Student: The target is a putative acetyltransferase from Nitrincola.

Target sequence: MAGLPSVRRMVLQDLVSVVEIQAMCYTEVVLESIESLASKLAVSPETCFVACEGEKVVGYLLALPWTSSAPPELNRVNDQACKEPDCVYLHDLAVSPYARKTGAGQLLVRQFLTTSEEFGFSRATLTAVQGSQAYWQRYGFCPVTPSDTLKRKLASYGEEAVFMKYGD

Starting nanobody sequence: QVQLQESGGGLVQAGGSLRLSCAASGSTFNIGIMGWYRQAPGKEREFVAAIIRSGYTDYADSVKGRFTISRDNAKNTVYLQMNSLKPEDTAVYYCAVFVETRPPRHYWGQGTQVTVSS

Co-folded model of the target and the binder:
Amino acid sequence: MAGLPSVRRMVLQDLVSVVEIQAMCYTEVVLESIESLASKLAVSPETCFVACEGEKVVGYLLALPWTSSAPPELNRVNDQACKEPDCVYLHDLAVSPYARKTGAGQLLVRQFLTTSEEFGFSRATLTAVQGSQAYWQRYGFCPVTPSDTLKRKLASYGEEAVFMKYGD
Amino acid sequence: QVQLQESGGGLVQAGGSLRLSCAASGSTFNIGIMGWYRQAPGKEREFVAAIIRSGYTDYADSVKGRFTISRDNAKNTVYLQMNSLKPEDTAVYYCAVFVETRPPRHYWGQGTQVTVSS
């Protein structure tokens, strides 16, 4: 690919493409509804992005300010901002299978990390699923040894889910 | 499947108002997004406005403050109130819905002509 995709802030009309990409990427899990996705976008529009080839959305990243102690609940309408956030939580990153080798995912992650620094958060967090831990370690995320409370929350993400932090 | 019926288009003087309606029928349970697009002669179809079931909206910059989208979930009907119309708003206006099936699907109306004279 000669040109890189561009990255911009997500808007509501992008959710059509987000749902389509989600459906292509997550074939065996419950997909997030438009209402759930829109609630996260509405709470924190500055931390939600799309990658575009021209006008076509080919990837997305959803993130929100959150507490670094545990991930938010899956597929829940989030109509209120976290009261005392200390990190930016990367909720979801997906790239269309037809655009994976274009660098779209890398551009989205770099935008996420840049945005976290601009907001003054000293750390970013995520939940690695389906064996993705090594991918995130390349960006400097490190696994967190879970407390019993965190283990129970992680159970909803799957048996191999690992909560990870970037920064300190 | 889903069928869409637009109404409310017509001829109006600049500065005037029109209200478009689009009723969805058929398998309408999972309509997630309803919206309006328009296409002027010789131009690509462009986004105008969208609304989701809970009421969140989005608008193209060119219509913000002049157009208002709304929906009646009980009637599966979306509306576009167009105020302060300009000749540049002249186009065929298309209703569109996005249905949250697997795979997700788009349905489009046949369009309704809006003509704004100067």

All structures and effects on binding here are computed predictions, not measurements.

With each chain numbered sequentially, the first trial is F98M in the binder's CDR3. What happens?

Tutor: Predicted affinity is higher, and this becomes the template, the design that further changes build on. The binder's Phe98 lies against the target's Val16, Val19, Glu20 and Ile34. Met98 keeps all but Glu20, and the binder's Ile33 now reaches Val16. A flexible side chain may fit this largely hydrophobic, helical surface better than a rigid ring.

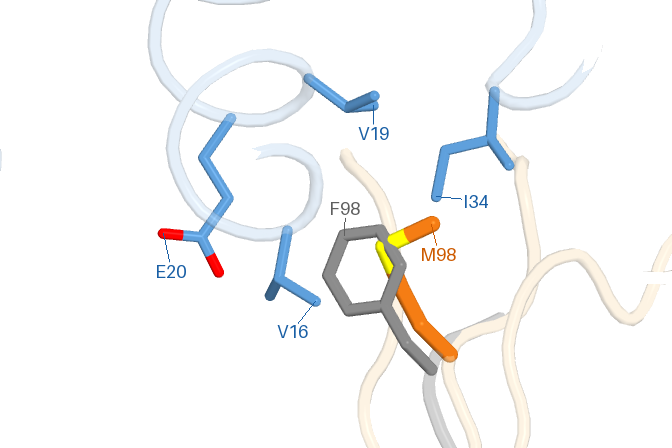
F98M beside target Val16, Val19, Glu20 and Ile34, with the old side chain gray, the new one orange and target residues blue. Throughout, dashed lines are the polar contacts of just the one model drawn; the text follows the consensus of the predictions, so the two can differ.

Student: What about I52W/E100H, in CDR2 and CDR3?

Tutor: It is a far poorer predicted binder. In the template, binder Ile52 touches target Leu12 and Glu35, while binder Glu100 rests on target Ser33 and Ile34 and hydrogen-bonds to the latter's backbone. The variant cannot be placed reliably. Tryptophan may be too bulky, but either change could be responsible.

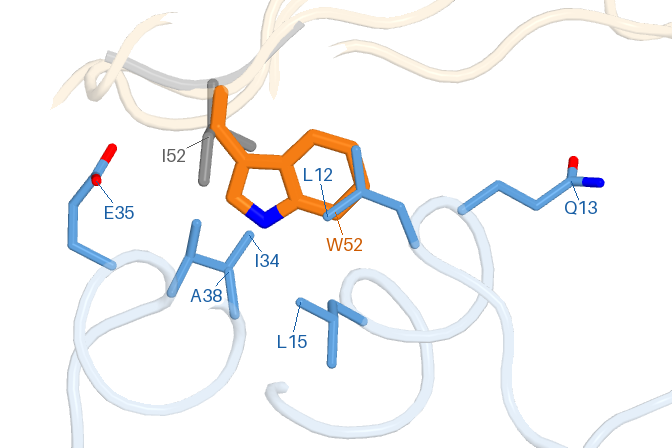
I52W overlaid on the template's pose, near target Leu12, Ile34 and Glu35.

Student: And D58I, in CDR2?

Tutor: The modelled interaction gets much weaker. The binder's Asp58 touches target Leu12 and hydrogen-bonds to the backbone of target Gln13. With isoleucine, no dependable binding arrangement emerges, perhaps because its side chain cannot supply that bond.

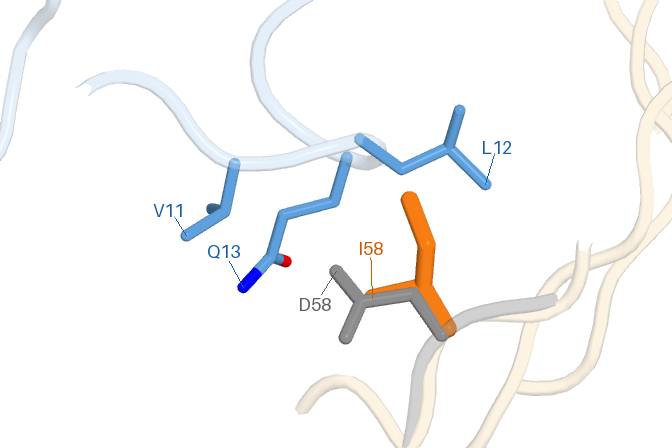
D58I overlaid on the template's pose, near target Val11, Leu12 and Gln13.

Student: How does I33K, in CDR1, fare?

Tutor: Predicted affinity is far lower. The binder's Ile33 sits against target Val16 and Ile34, whereas the lysine variant has no trustworthy placement. Burying a charge against those hydrophobic side chains is probably costly.

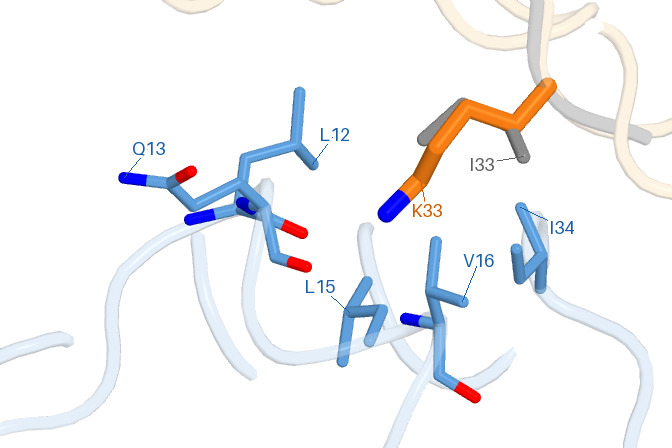
I33K overlaid on the template's pose, near target Leu12, Val16 and Ile34.

Student: What does R102S do in CDR3?

Tutor: The modelled interface deteriorates sharply. The binder's Arg102 reaches Leu31 in a target loop, and serine may be too short to do so. The variant's position is too uncertain to confirm this.

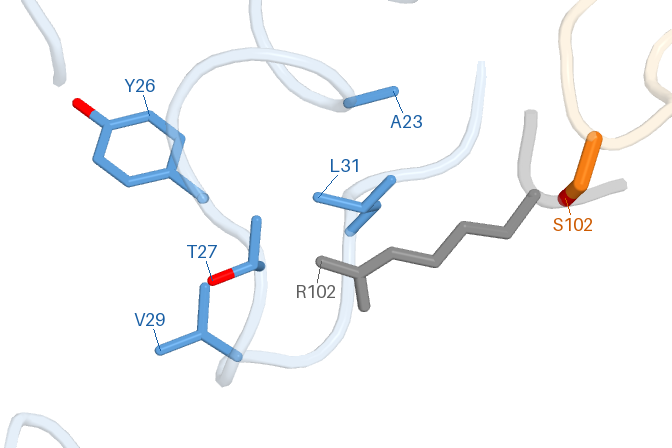
R102S with target Tyr26, Thr27, Val29 and Leu31.

Student: And A50L/D58V, both in CDR2?

Tutor: This is a much poorer predicted binder. The binder's Ala50 only grazes target Leu12, and the variant's contacts cannot be assigned with confidence. Valine removes the hydrogen-bonding group of binder Asp58, as isoleucine does, though crowding by the new leucine could also matter.

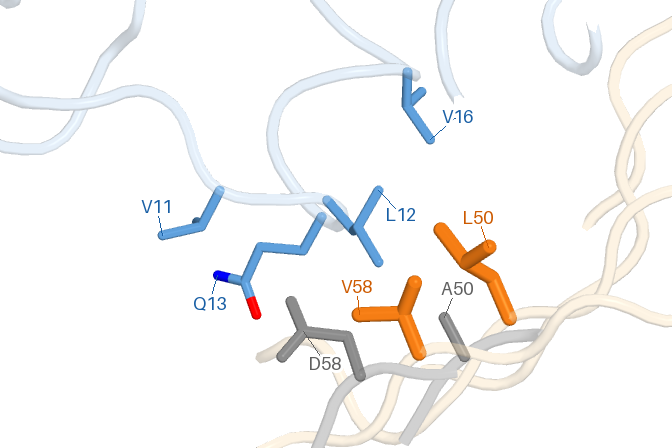
A50L/D58V with target Val11, Leu12, Gln13 and Val16.

Student: What comes of Y56M, in the same loop?

Tutor: The modelled interaction gets stronger, so Met56 joins the template. Like tyrosine, it lies against the target's Leu12, Ala38 and Ala42, while binder Ile33 loses touch with target Ile34. Methionine may settle more easily over the small alanines, but the contacts alone do not explain the gain.

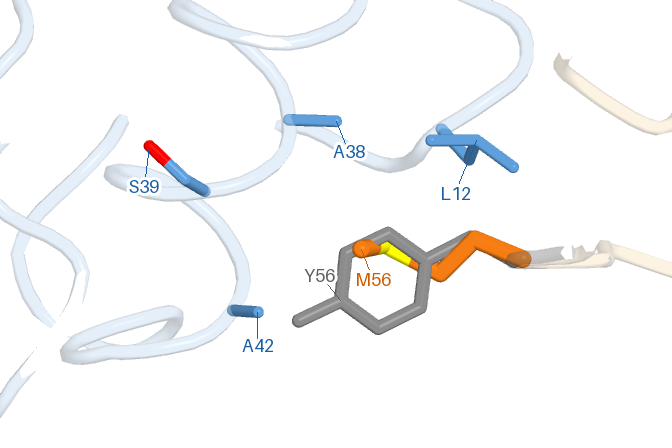
Y56M with target Leu12, Ala38, Ser39 and Ala42.

Student: How about D58S/H106Q, in CDR2 and CDR3?

Tutor: The modelled interface improves, and both changes enter the template. Beforehand, binder Asp58 hydrogen-bonds to the backbone of target Leu12 and Gln13. Ser58 still touches Leu12 and hydrogen-bonds to Gln13, suggesting that a small polar group serves without a charge. Binder His106 contacts target Val16 and hydrogen-bonds to target Glu20, whereas Gln106 merely brushes Val16. Binder Ile33 also regains target Ile34. Neither change can take the credit alone.

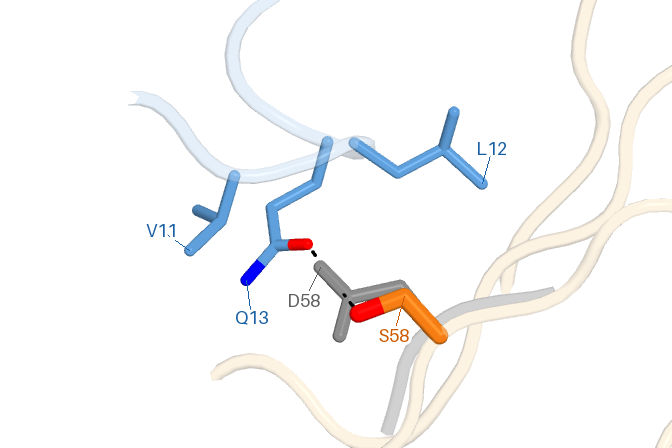
D58S with target Val11, Leu12 and Gln13.

Student: What happens with I52T/S58D?

Tutor: Predicted affinity is much lower. Binder Ile52 now contacts target Leu12, Ile34 and Glu35, but Thr52 retains only Leu12. Binder Asp58 bonds to that leucine's backbone, replacing serine's bond to target Gln13. The nanobody shifts: its Ile33 leaves target Val16 and meets Leu12, Gln13 and Leu15, and its Met56 loses target Leu12 and Ala42. Since earlier templates accommodate Asp58, the smaller, polar threonine is the likelier cause, though it is not tested alone.

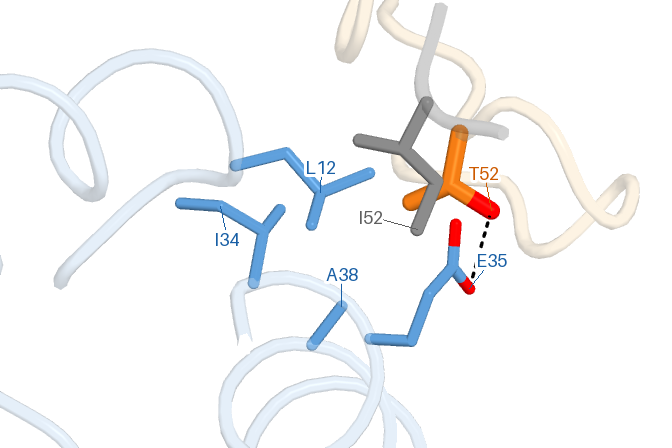
I52T with target Leu12, Ile34, Glu35 and Ala38.

Student: And M98Y?

Tutor: The modelled interaction gets weaker. In this template, binder Met98 touches target Val16, Val19 and Glu20, and tyrosine exchanges Glu20 for Ile34. Binder Ile33 loses target Val16, and binder Arg102 loses hydrogen bonds to the backbone of target Tyr26 and Thr27. Methionine outperforms both phenylalanine and tyrosine, so a ring here may disturb its neighbors.

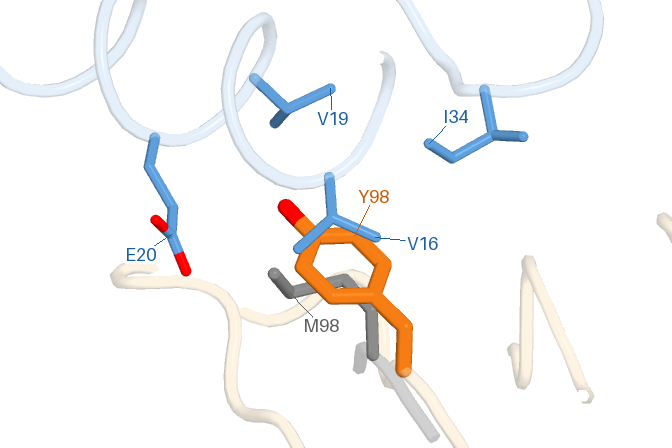
M98Y with target Val16, Val19, Glu20 and Ile34.

Student: What does S58Y/R102H give?

Tutor: A far poorer predicted binder. In the template, binder Ser58 bonds to target Gln13, and binder Arg102 bonds to the backbone of target Tyr26, Thr27 and Val29 while leaning on Leu31. The variant finds no convincing placement. Tyrosine may crowd its site, and histidine may lack arginine's reach, but their effects cannot be separated.

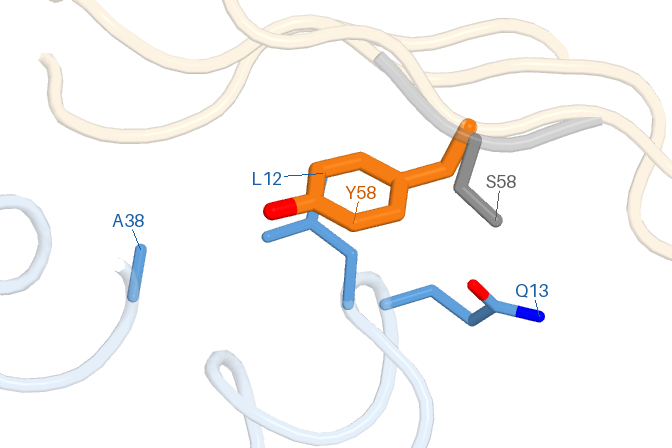
S58Y overlaid on the template's pose, near target Leu12, Gln13 and Ala38.

Student: How does Q106R compare?

Tutor: Predicted affinity is about the same, so the template keeps Gln106. Where glutamine skims target Val16, arginine rests against it, hydrogen-bonds to target Ser17 and forms a salt bridge with target Glu20. The cost of ordering and desolvating a long, charged side chain may offset these additions.

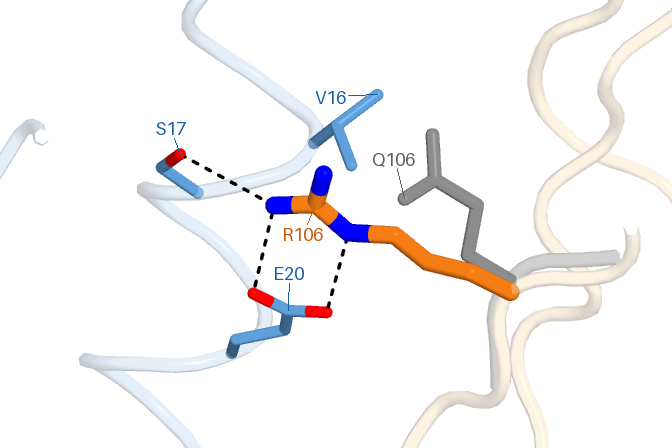
Q106R with target Val16, Ser17 and Glu20.

Student: And A50V/I52V?

Tutor: The modelled interaction is essentially as strong as before, and the template stays. Binder Val50 presses on target Leu12 and Gln13, which alanine hardly reaches. Binder Val52 keeps target Leu12 and Ile34 but loses Glu35, against which binder Arg53 now settles. Binder Arg102 loses its bonds to target Tyr26 and Thr27. The gains and losses may cancel.

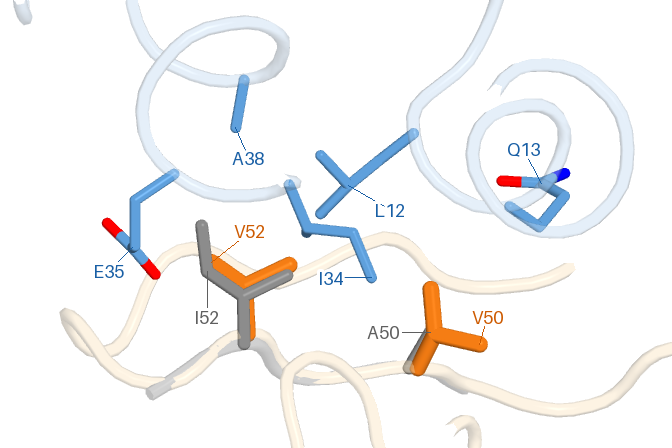
A50V/I52V with target Leu12, Gln13, Ile34 and Glu35.

Student: What about I52L?

Tutor: The modelled interface deteriorates greatly. Leucine touches the same target residues as isoleucine, Leu12, Ile34 and Glu35, and binder Arg102 loses its bond to target Thr27. That hardly explains so large a drop. Branching close to the backbone, which isoleucine and valine share, may matter alongside hydrophobicity.

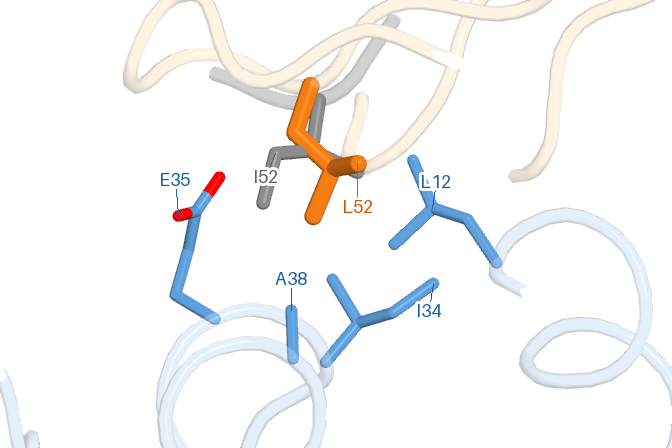
I52L with target Leu12, Ile34, Glu35 and Ala38.

Student: And I33F?

Tutor: Predicted affinity holds roughly level, and the change is not kept. Binder Phe33 retains isoleucine's contact with target Val16 and trades Ile34 for Gln13. Binder Arg53 gains packing against target Glu35, while binder Arg102 loses its bonds to target Tyr26 and Thr27. This position seems to tolerate hydrophobic bulk better than lysine's charge.

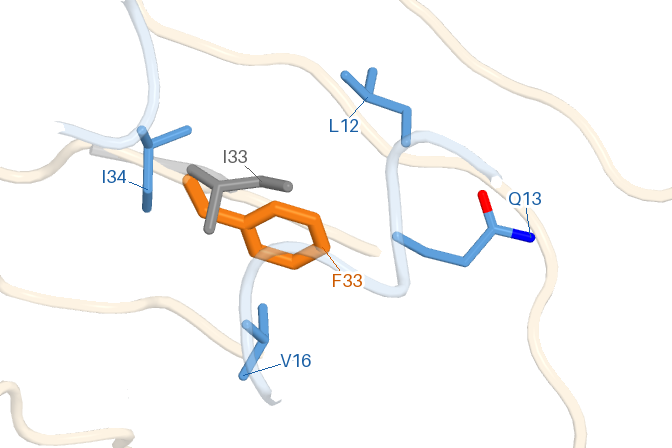
I33F with target Leu12, Gln13, Val16 and Ile34.

Student: Which design is best overall?

Tutor: The template carrying Y56M/D58S/F98M/H106Q, a far better predicted binder than the starting nanobody, with a confidently modelled interface.

Its sequence: QVQLQESGGGLVQAGGSLRLSCAASGSTFNIGIMGWYRQAPGKEREFVAAIIRSGMTSYADSVKGRFTISRDNAKNTVYLQMNSLKPEDTAVYYCAVMVETRPPRQYWGQGTQVTVSS

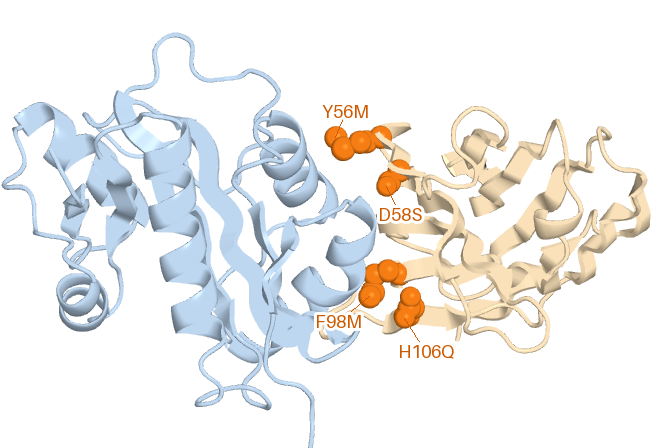
The final complex, with the target pale blue, the binder pale orange and side chains that differ from the start as orange spheres.

Student: So what does this target want from a binder?

Tutor: The predictions favor well-fitted hydrophobic side chains against its helices. Methionine is preferred to the aromatics tried at binder position 98, over target Val16 and Val19, and at 56, over target Leu12, Ala38 and Ala42. Binder position 33 suits isoleucine or phenylalanine, and 52 suits isoleucine, with valine tolerated alongside Val50.

For polar contacts, they favor a small hydrogen-bonding residue at binder position 58 and arginine at 102, reaching the target's loop backbone. Binder Arg53 and Ser54 also bond to target Glu35, and binder Glu100 to the backbone of target Ile34, though no trial isolates their value.

On the binder, the predictions argue against lysine at 33, leucine at 52, isoleucine at 58 and serine at 102. Tryptophan or threonine at 52, valine or tyrosine at 58, and histidine at 100 or 102 are suspect from paired changes only. An added salt bridge at 106 brings no clear predicted gain, so fit appears to matter more than extra contacts.